# Designing a minibinder against an acyl carrier protein

The target is an acyl carrier protein from Rhodobacterales.

Target sequence: MPNDLIHHALTSEIAARRPDIDAAALRDPAATLNDLGIDSLMVVDLIMEFAERYGADLETVLDGVEPPQSLADFTALLSTFQQKAA

Starting binder sequence: SSEESDDERKKKRKRRAKRVAEFFGKFILDEIRENSPELLDAYDKLINADPDEIPEALDEFLSLLRKFLRKKRKKQ

Predicted structure:
Amino acid sequence: MPNDLIHHALTSEIAARRPDIDAAALRDPAATLNDLGIDSLMVVDLIMEFAERYGADLETVLDGVEPPQSLADFTALLSTFQQKAA
Amino acid sequence: SSEESDDERKKKRKRRAKRVAEFFGKFILDEIRENSPELLDAYDKLINADPDEIPEALDEFLSLLRKFLRKKRKKQ
Repeated sequence: MPNDLIHHALTSEIAARRPDIDAAALRDPAATLNDLGIDSLMVVDLIMEFAERYGADLETVLDGVEPPQSLADFTALLSTFQQKAA
Repeated sequence: SSEESDDERKKKRKRRAKRVAEFFGKFILDEIRENSPELLDAYDKLINADPDEIPEALDEFLSLLRKFLRKKRKKQ
């Protein structure tokens, strides 16, 4: 449940920034960010957006974390933003 | 699980702040270098900051990063 909502929020923000990306491709959680054409700056923008949205402290949520490579990786990372914001 | 000294807490914060800077550097250092000398300066300051400087250096880096990203969003 939480991952589905966060996945939807993430793909909605991607679609808003990149309306050229096929919506069907965004539904595949195994899709890599590189294959979708999502550049490094957009990944950073989304991380900052969701940290602000969820009130997450970046020092805490990014400690020991590697950059996400797939939509599933990204969704899992953002899930920790929501959980650790409390 | 034992109490940390002030010195060890400062070292732990320094390690965490450096990890945040390195995390973003893996993505965007080339883009920052080409487009925002201020943000690159803030990145370098954070990487090299003494423990007492880290809270301010991290705040400045993240503030400039937010400004840079908002500027890119408006142009796009």

All structures and binding effects described here are computed predictions, not measurements.

## Trial 1

The binder receives p.Phe27Met/p.Ile47Met. Phe27, in its first helix, lies against target Ser40, Val43, Val44 and Pro67, while Ile47, in its second, makes no lasting contact. Predicted affinity is higher, and both mutations enter the baseline, the best design so far. Met27 reaches the same residues, though without the backbone hydrogen bond to target Ser40, and Met47 stays off the interface. Flexible methionine may fit this largely nonpolar patch better than a rigid ring.

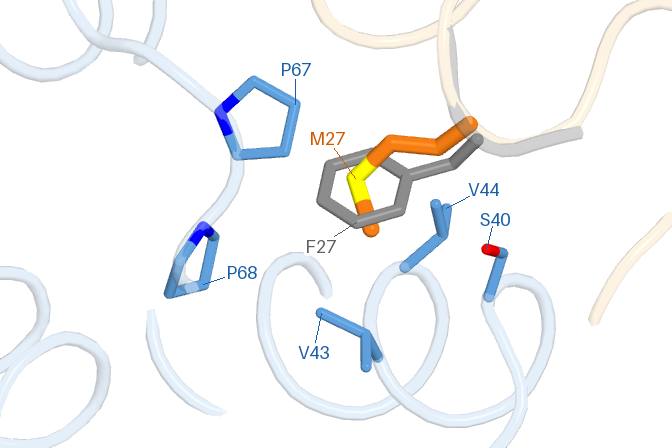
The site of p.Phe27Met, with the old side chain gray, the new one orange, and target residues including Ser40, Val43, Val44 and Pro67 blue. Here and below, any dashes link polar atoms that lie close in one sampled model; the description keeps to bonds found in a majority of the models.

## Trial 2

In p.Arg16Gln/p.Ile28Val, the first helix gives up an arginine bonded to target Thr60 and Asp63 and an isoleucine touching target Ser40, Leu41 and Val44. Computed binding goes down. Gln16 only grazes the target, whereas Val28 keeps the isoleucine's partners. The lost salt bridge is a plausible cause, although valine may also fill its site less well.

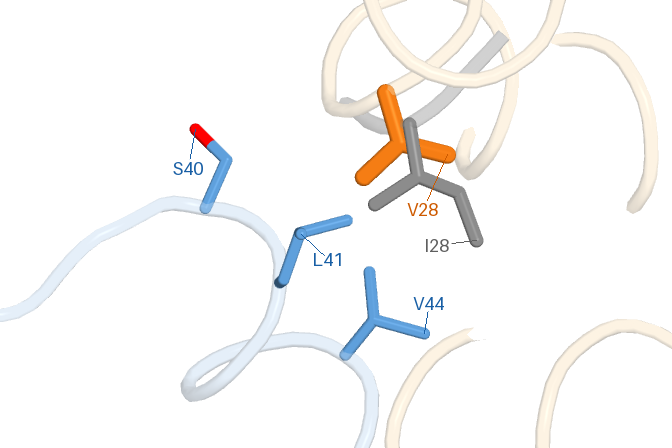
Mutation p.Ile28Val beside target Ser40, Leu41 and Val44.

## Trial 3

The mutations p.Phe23Ile/p.Met27Trp/p.Ile28Arg alter the binder's central hydrophobic face. Phe23 touches target Ile47, Leu62 and the Val65–Pro68 loop, while Met27 and Ile28 flank target Ser40 and Val44. Predicted affinity is far lower, and the complex cannot be modelled reliably. Removing a ring, adding bulk and placing a charge against nonpolar surface could each contribute.

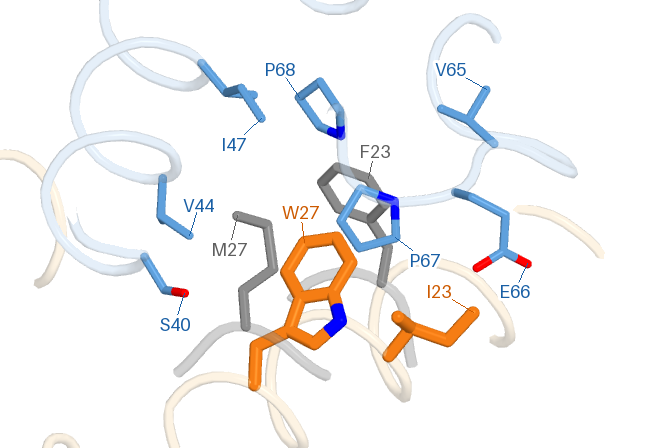
Mutations p.Met27Trp and p.Phe23Ile, superimposed on the baseline pose, near target Ser40, Val44, Ile47 and Pro67.

## Trial 4

With p.Phe24Tyr/p.Met27Ala, the changes fall on binder Phe24, which contacts target Val44, Ile47, Met48 and Leu62, and on Met27, which covers target Val43 and Pro67. The variant is predicted to bind much more weakly, with no dependable binding arrangement. Tyrosine may bury a hydroxyl without a partner, and alanine probably leaves a gap.

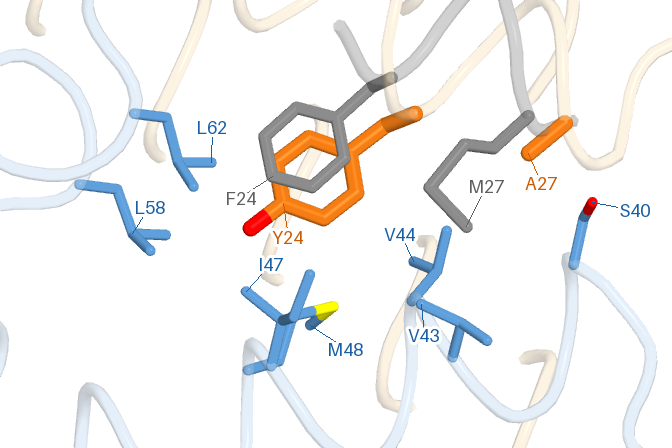
Mutations p.Phe24Tyr and p.Met27Ala among target Val43, Val44, Ile47, Met48 and Leu62.

## Trial 5

Binder Val20 rests on target Glu59, and Phe23 lies between target Ile47, Leu62 and Pro67. After p.Val20His/p.Phe23Met, computed binding goes down sharply and the binder's placement is uncertain. Histidine may be too large or polar for valine's space, and methionine lacks the ring's broad, flat face.

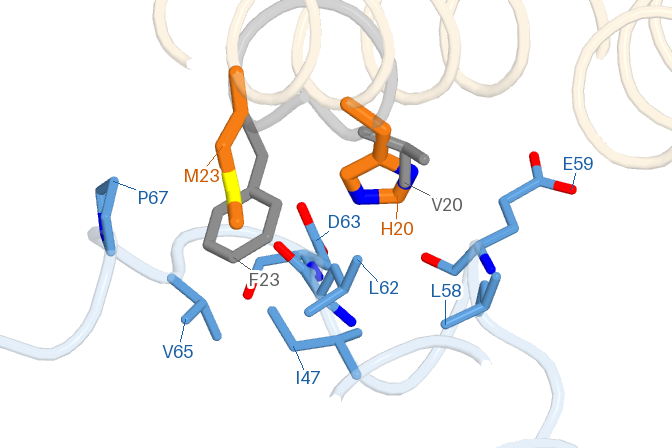
Mutations p.Phe23Met and p.Val20His near target Ile47, Glu59, Leu62 and Pro67.

## Trial 6

The pair p.Arg13Tyr/p.Met27Phe replaces an arginine that now only brushes target Glu59 and the methionine over target Val43, Val44 and Pro67. Predicted affinity is much lower. Yet Tyr13 hydrogen-bonds to target Glu59, and Phe27 regains its starting contacts. Elsewhere, binder Phe23 and Leu69 lose target Glu66 and Met48, respectively, while Val20 and Leu62 gain partners. The rings may shift the binder, but the contacts do not explain so large a drop.

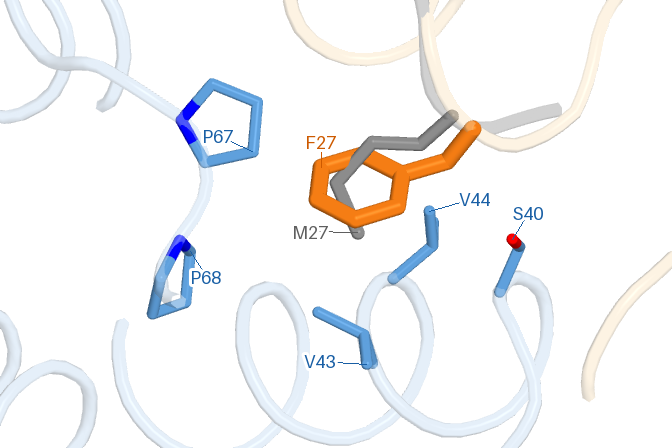
Mutation p.Met27Phe against target Ser40, Val43, Val44 and Pro67.

## Trial 7

In p.Arg13His/p.Phe24Ile, the binder's Arg13, marginally touching target Glu59, changes along with Phe24, which spans target Val44, Ile47, Met48 and Leu62. The variant is predicted to bind more tightly and becomes the baseline. His13 remains marginal, and Ile24 touches only target Val44, while binder Val20 gains target Leu58. A smaller residue at 24 may let the helix settle more comfortably, although its effect is not isolated.

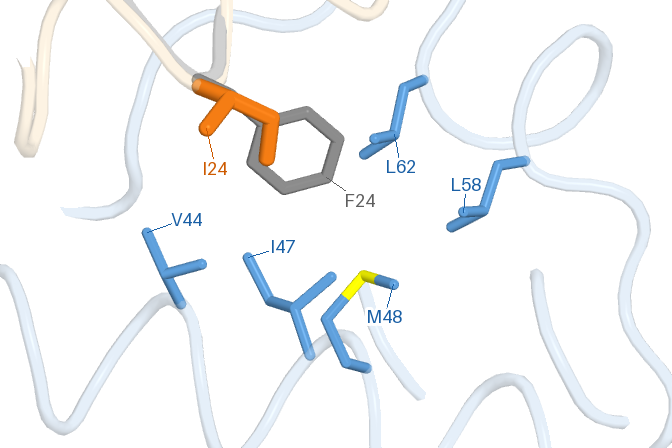
Mutation p.Phe24Ile facing target Val44, Ile47, Met48 and Leu62.

## Trial 8

This trial combines p.Arg16Leu/p.Phe23Leu/p.Leu58Phe. Binder Arg16 contacts target Glu59 and Thr60, Phe23 bridges target Ile47, Leu62 and the Val65–Pro67 loop, and Leu58, in the third helix, meets target Glu59. Computed binding goes down. Leu16 lies against target Glu59 and Asp63 without hydrogen bonding, Leu23 retains only target Pro67, and Phe58 makes little contact. Binder Lys26 also loses its salt bridge to target Glu66. Reduced coverage around position 23 is a likely contributor.

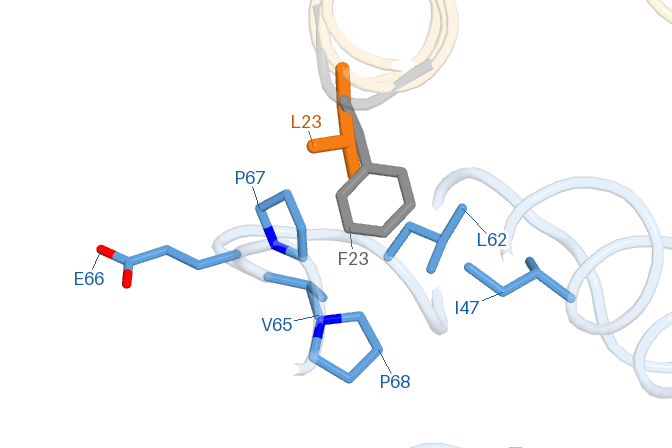
Mutation p.Phe23Leu near target Ile47, Leu62, Val65, Glu66 and Pro67.

## Trial 9

The mutations p.Met27Phe/p.Ile28Ser affect binder neighbours that share target Ser40 and Val44, with Ile28 also reaching target Leu41. Predicted affinity is far lower. Phe27 keeps methionine's partners, while Ser28 hydrogen-bonds to target Ser40 but no longer reaches Val44. Binder Glu31 also comes close to the like-charged target Asp39. The new hydrogen bond probably cannot repay the lost hydrophobic burial, and the returning ring may add to the cost.

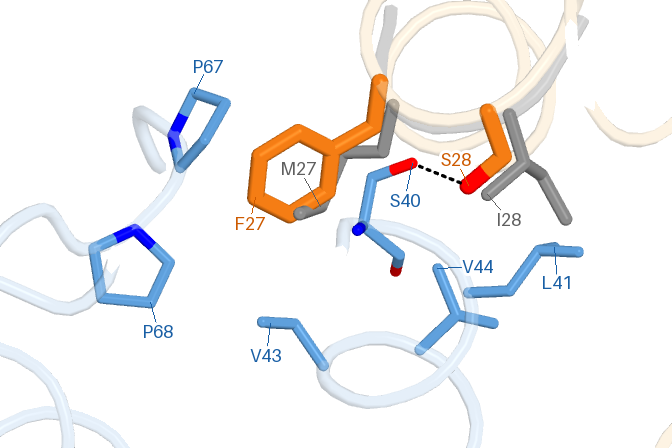
Mutations p.Met27Phe and p.Ile28Ser beside target Ser40, Leu41, Val44 and Pro67.

## Trial 10

Binder Lys26 pairs with target Glu66 and leans on Pro67, next to Met27 on the target's Val43–Val44 patch. With p.Lys26Met/p.Met27Ser, computed binding goes down steeply. Met26 scarcely reaches target Pro67, and Ser27 offers only a backbone hydrogen bond to target Ser40. Losing both a charge pair and nonpolar cover probably accounts for the result.

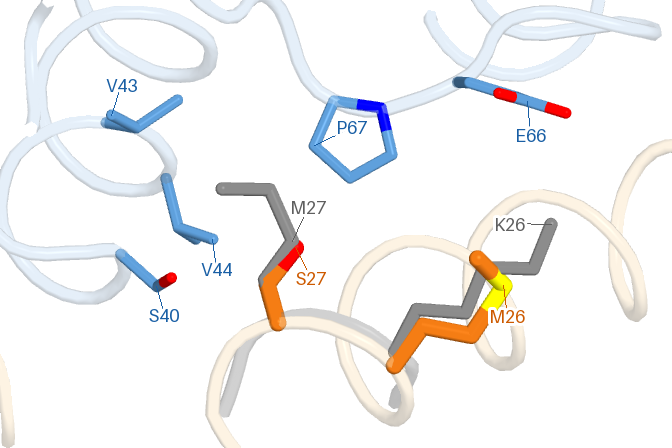
Mutations p.Met27Ser and p.Lys26Met near target Ser40, Val43, Val44, Glu66 and Pro67.

## Trial 11

The pair p.Phe23Ile/p.Ile24Leu changes the binder's ring between target Ile47, Leu62 and the Val65–Pro67 loop, together with the isoleucine on target Val44. The variant is predicted to bind more weakly. Leu24 extends to target Ile47, Met48 and Leu62, but Ile23 keeps only Leu62 and Pro67. Binder Arg19 and Lys26 lose their salt bridges, with Arg19 turning to the backbone of target Val65. The ring may help hold the binder in register with this loop.

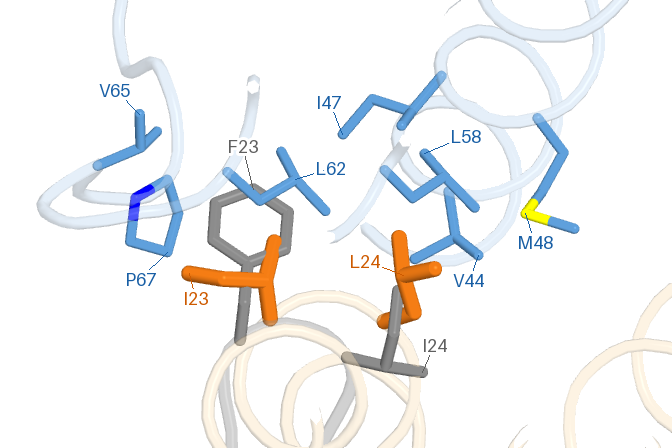
Mutations p.Phe23Ile and p.Ile24Leu among target Val44, Ile47, Met48, Leu62 and Pro67.

## Trial 12

In p.Ile28Gln/p.Leu62Glu, the binder exchanges an isoleucine on target Ser40, Leu41 and Val44 and a third-helix leucine on target Leu58. Predicted affinity is much lower, and no trustworthy complex emerges. Both new side chains would probably have to shed water against nonpolar surface, and glutamate adds negative charge toward an already acidic target.

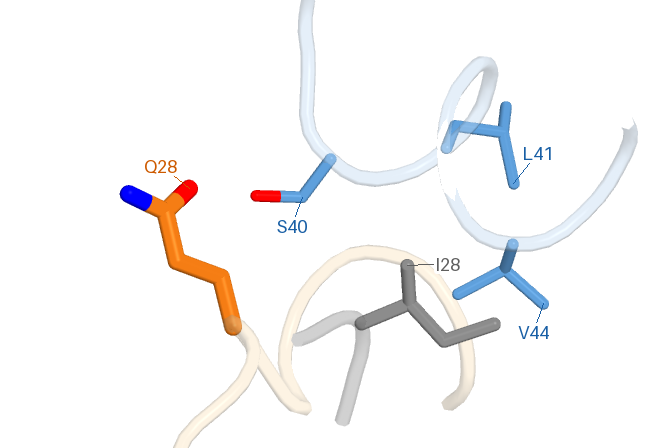
Mutation p.Ile28Gln, superimposed on the baseline pose, near target Ser40, Leu41 and Val44.

## Trial 13

The mutations p.Arg19Val/p.Val20Asn replace the binder arginine paired with target Asp63 and the valine against target Leu58 and Glu59. Computed binding goes down greatly, leaving the docking geometry unresolved. Valine cannot form the salt bridge, and asparagine is presumably a poor partner for leucine. Both also tend to favor helices less than arginine does.

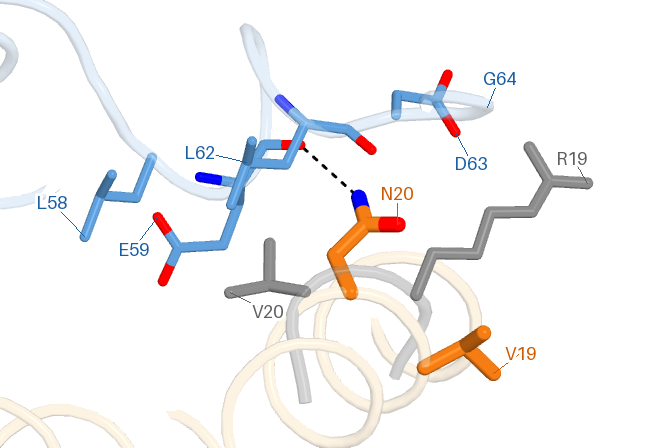
Mutations p.Val20Asn and p.Arg19Val near target Leu58, Glu59, Leu62 and Asp63.

## Trial 14

Binder His13 grazes target Glu59, and binder Leu58 rests against it. With p.His13Lys/p.Leu58Tyr, predicted affinity is higher, and both mutations are carried forward. Lys13 remains peripheral, whereas Tyr58 keeps the contact with target Glu59 and adds a hydrogen bond. Binder Glu31 also gains target Leu41. Tyrosine's hydroxyl plausibly suits the carboxylate, which phenylalanine at this position hardly engaged, though lysine's charge may help too.

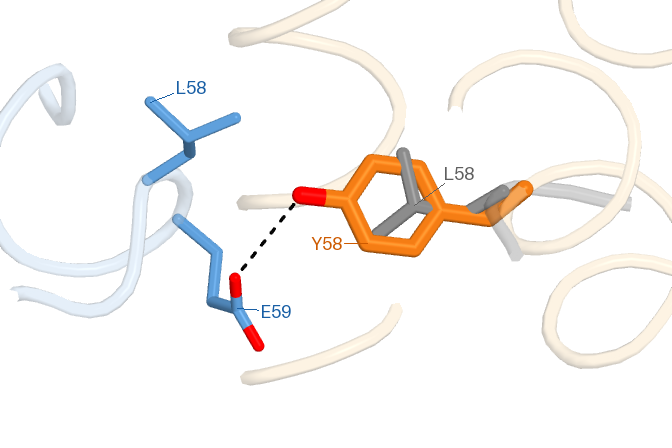
Mutation p.Leu58Tyr beside target Leu58 and Glu59.

## Trial 15

This trial introduces p.Arg19Glu/p.Leu69Asn. Binder Arg19 forms a salt bridge with target Asp63, and Leu69, in the third helix, covers target Val44, Asp45 and Met48. The variant is predicted to bind more weakly. Glu19 now places a negative charge near target Asp63, and Asn69 touches only target Asp45. Repulsion and lost hydrophobic contact probably both contribute.

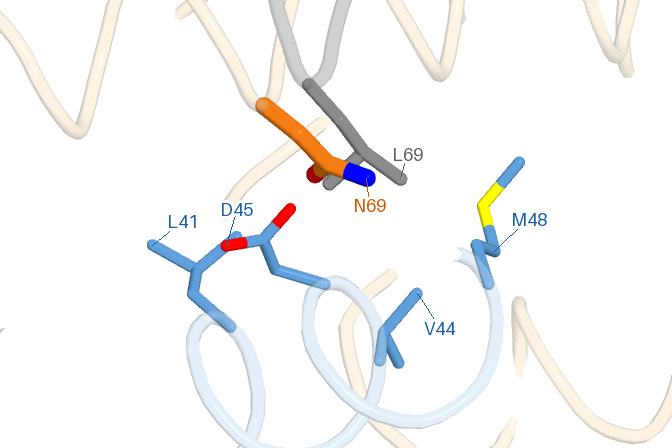
Mutation p.Leu69Asn facing target Leu41, Val44, Asp45 and Met48.

## Trial 16

The pair p.Phe23Trp/p.Gln76Glu alters the binder's ring against target Ile47, Leu62 and the Val65–Pro67 loop, plus a terminal glutamine with no persistent contact. Computed binding goes down. Trp23 keeps much of the site and hydrogen-bonds to the backbone of target Val65, while Glu76 stays clear. However, binder Ile24 loses target Val44, and Lys26 loses target Glu66 and Pro67. The larger ring may push its neighbours away.

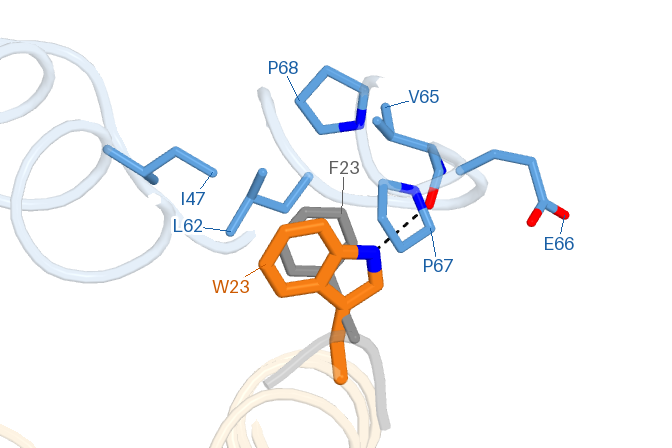
Mutation p.Phe23Trp among target Ile47, Leu62, Val65, Glu66 and Pro67.

## Trial 17

The mutations p.Lys13His/p.Lys72Val/p.Lys74Ala remove binder lysines. Lys13 skims target Glu59, Lys72 lies on target Leu41, and Lys74 has no stable partner. Predicted affinity is higher, and all three changes join the baseline. His13 now rests against target Glu59, Val72 only brushes target Leu41, and Ala74 remains off the interface. These small differences do not readily explain the gain, especially as the reverse exchange at 13 accompanied an earlier improvement.

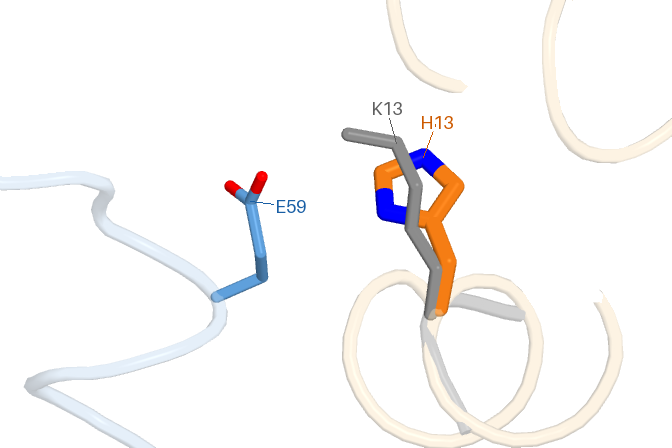
Mutation p.Lys13His next to target Glu59.

## Trial 18

In p.Lys12Glu/p.Arg16Leu/p.Asn48Asp, binder Lys12 and Asn48 have no regular target contact, whereas Arg16 lies against target Glu59 and forms a salt bridge with Asp63. Computed binding goes down. Leu16 touches the same residues without the charge pair, Glu12 approaches target Asp63, and Asp48 stays away. Binder Val20 also loses target Leu62. Every change makes the binder more negative, which probably suits this acidic surface poorly.

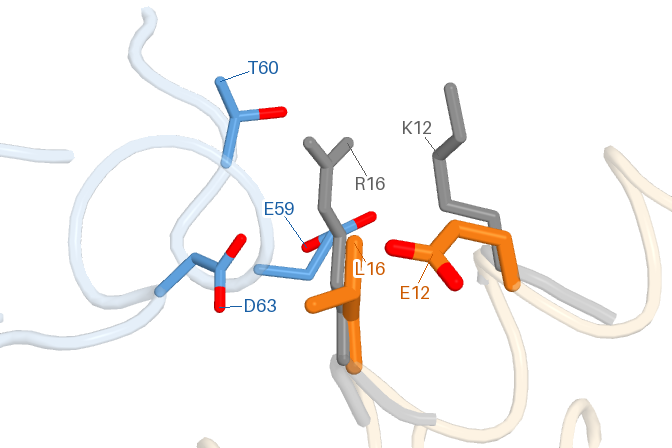
Mutations p.Arg16Leu and p.Lys12Glu near target Glu59, Thr60 and Asp63.

## The final design and what the target favors

The best design is the baseline from trial 17, carrying p.Arg13His/p.Phe24Ile/p.Phe27Met/p.Ile47Met/p.Leu58Tyr/p.Lys72Val/p.Lys74Ala. It is predicted to bind far more tightly than the starting design, with a confidently modelled interface.

Final binder sequence: SSEESDDERKKKHKRRAKRVAEFIGKMILDEIRENSPELLDAYDKLMNADPDEIPEAYDEFLSLLRKFLRKVRAKQ

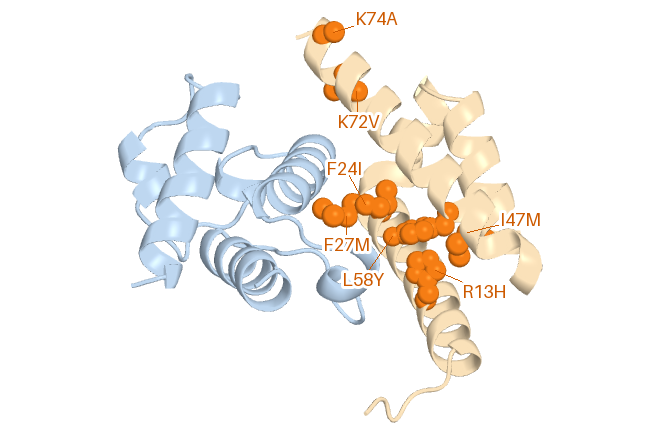
The whole final complex, with the target pale blue, the binder pale orange and side chains that differ from the start as orange spheres.

Because mutations were always combined, preferences at single positions remain inferences. The predictions favor a closely fitted hydrophobic centre on the binder's first helix: valine at 20 against target Leu58 and Leu62, phenylalanine at 23 between target Ile47 and the Pro67 loop, isoleucine at 24 on target Val44, methionine at 27 over target Val43 and Pro67, and isoleucine at 28 beside target Leu41. From the third helix, leucines at 62 and 69 extend this cover to target Leu58 and Met48.

Around that centre, the predictions favor partners for the target's acids: binder Arg16 and Arg19 for Asp63, Lys26 for Glu66, and Tyr58 for Glu59. Binder Arg73 pairs with target Asp45, but was never varied. The computed results argue against polar residues in the hydrophobic centre, against replacing Phe23 or Met27 with either smaller or larger side chains, and against negative charge near target Asp63, and they suggest that an extra hydrogen bond seldom compensates for a poorer hydrophobic fit.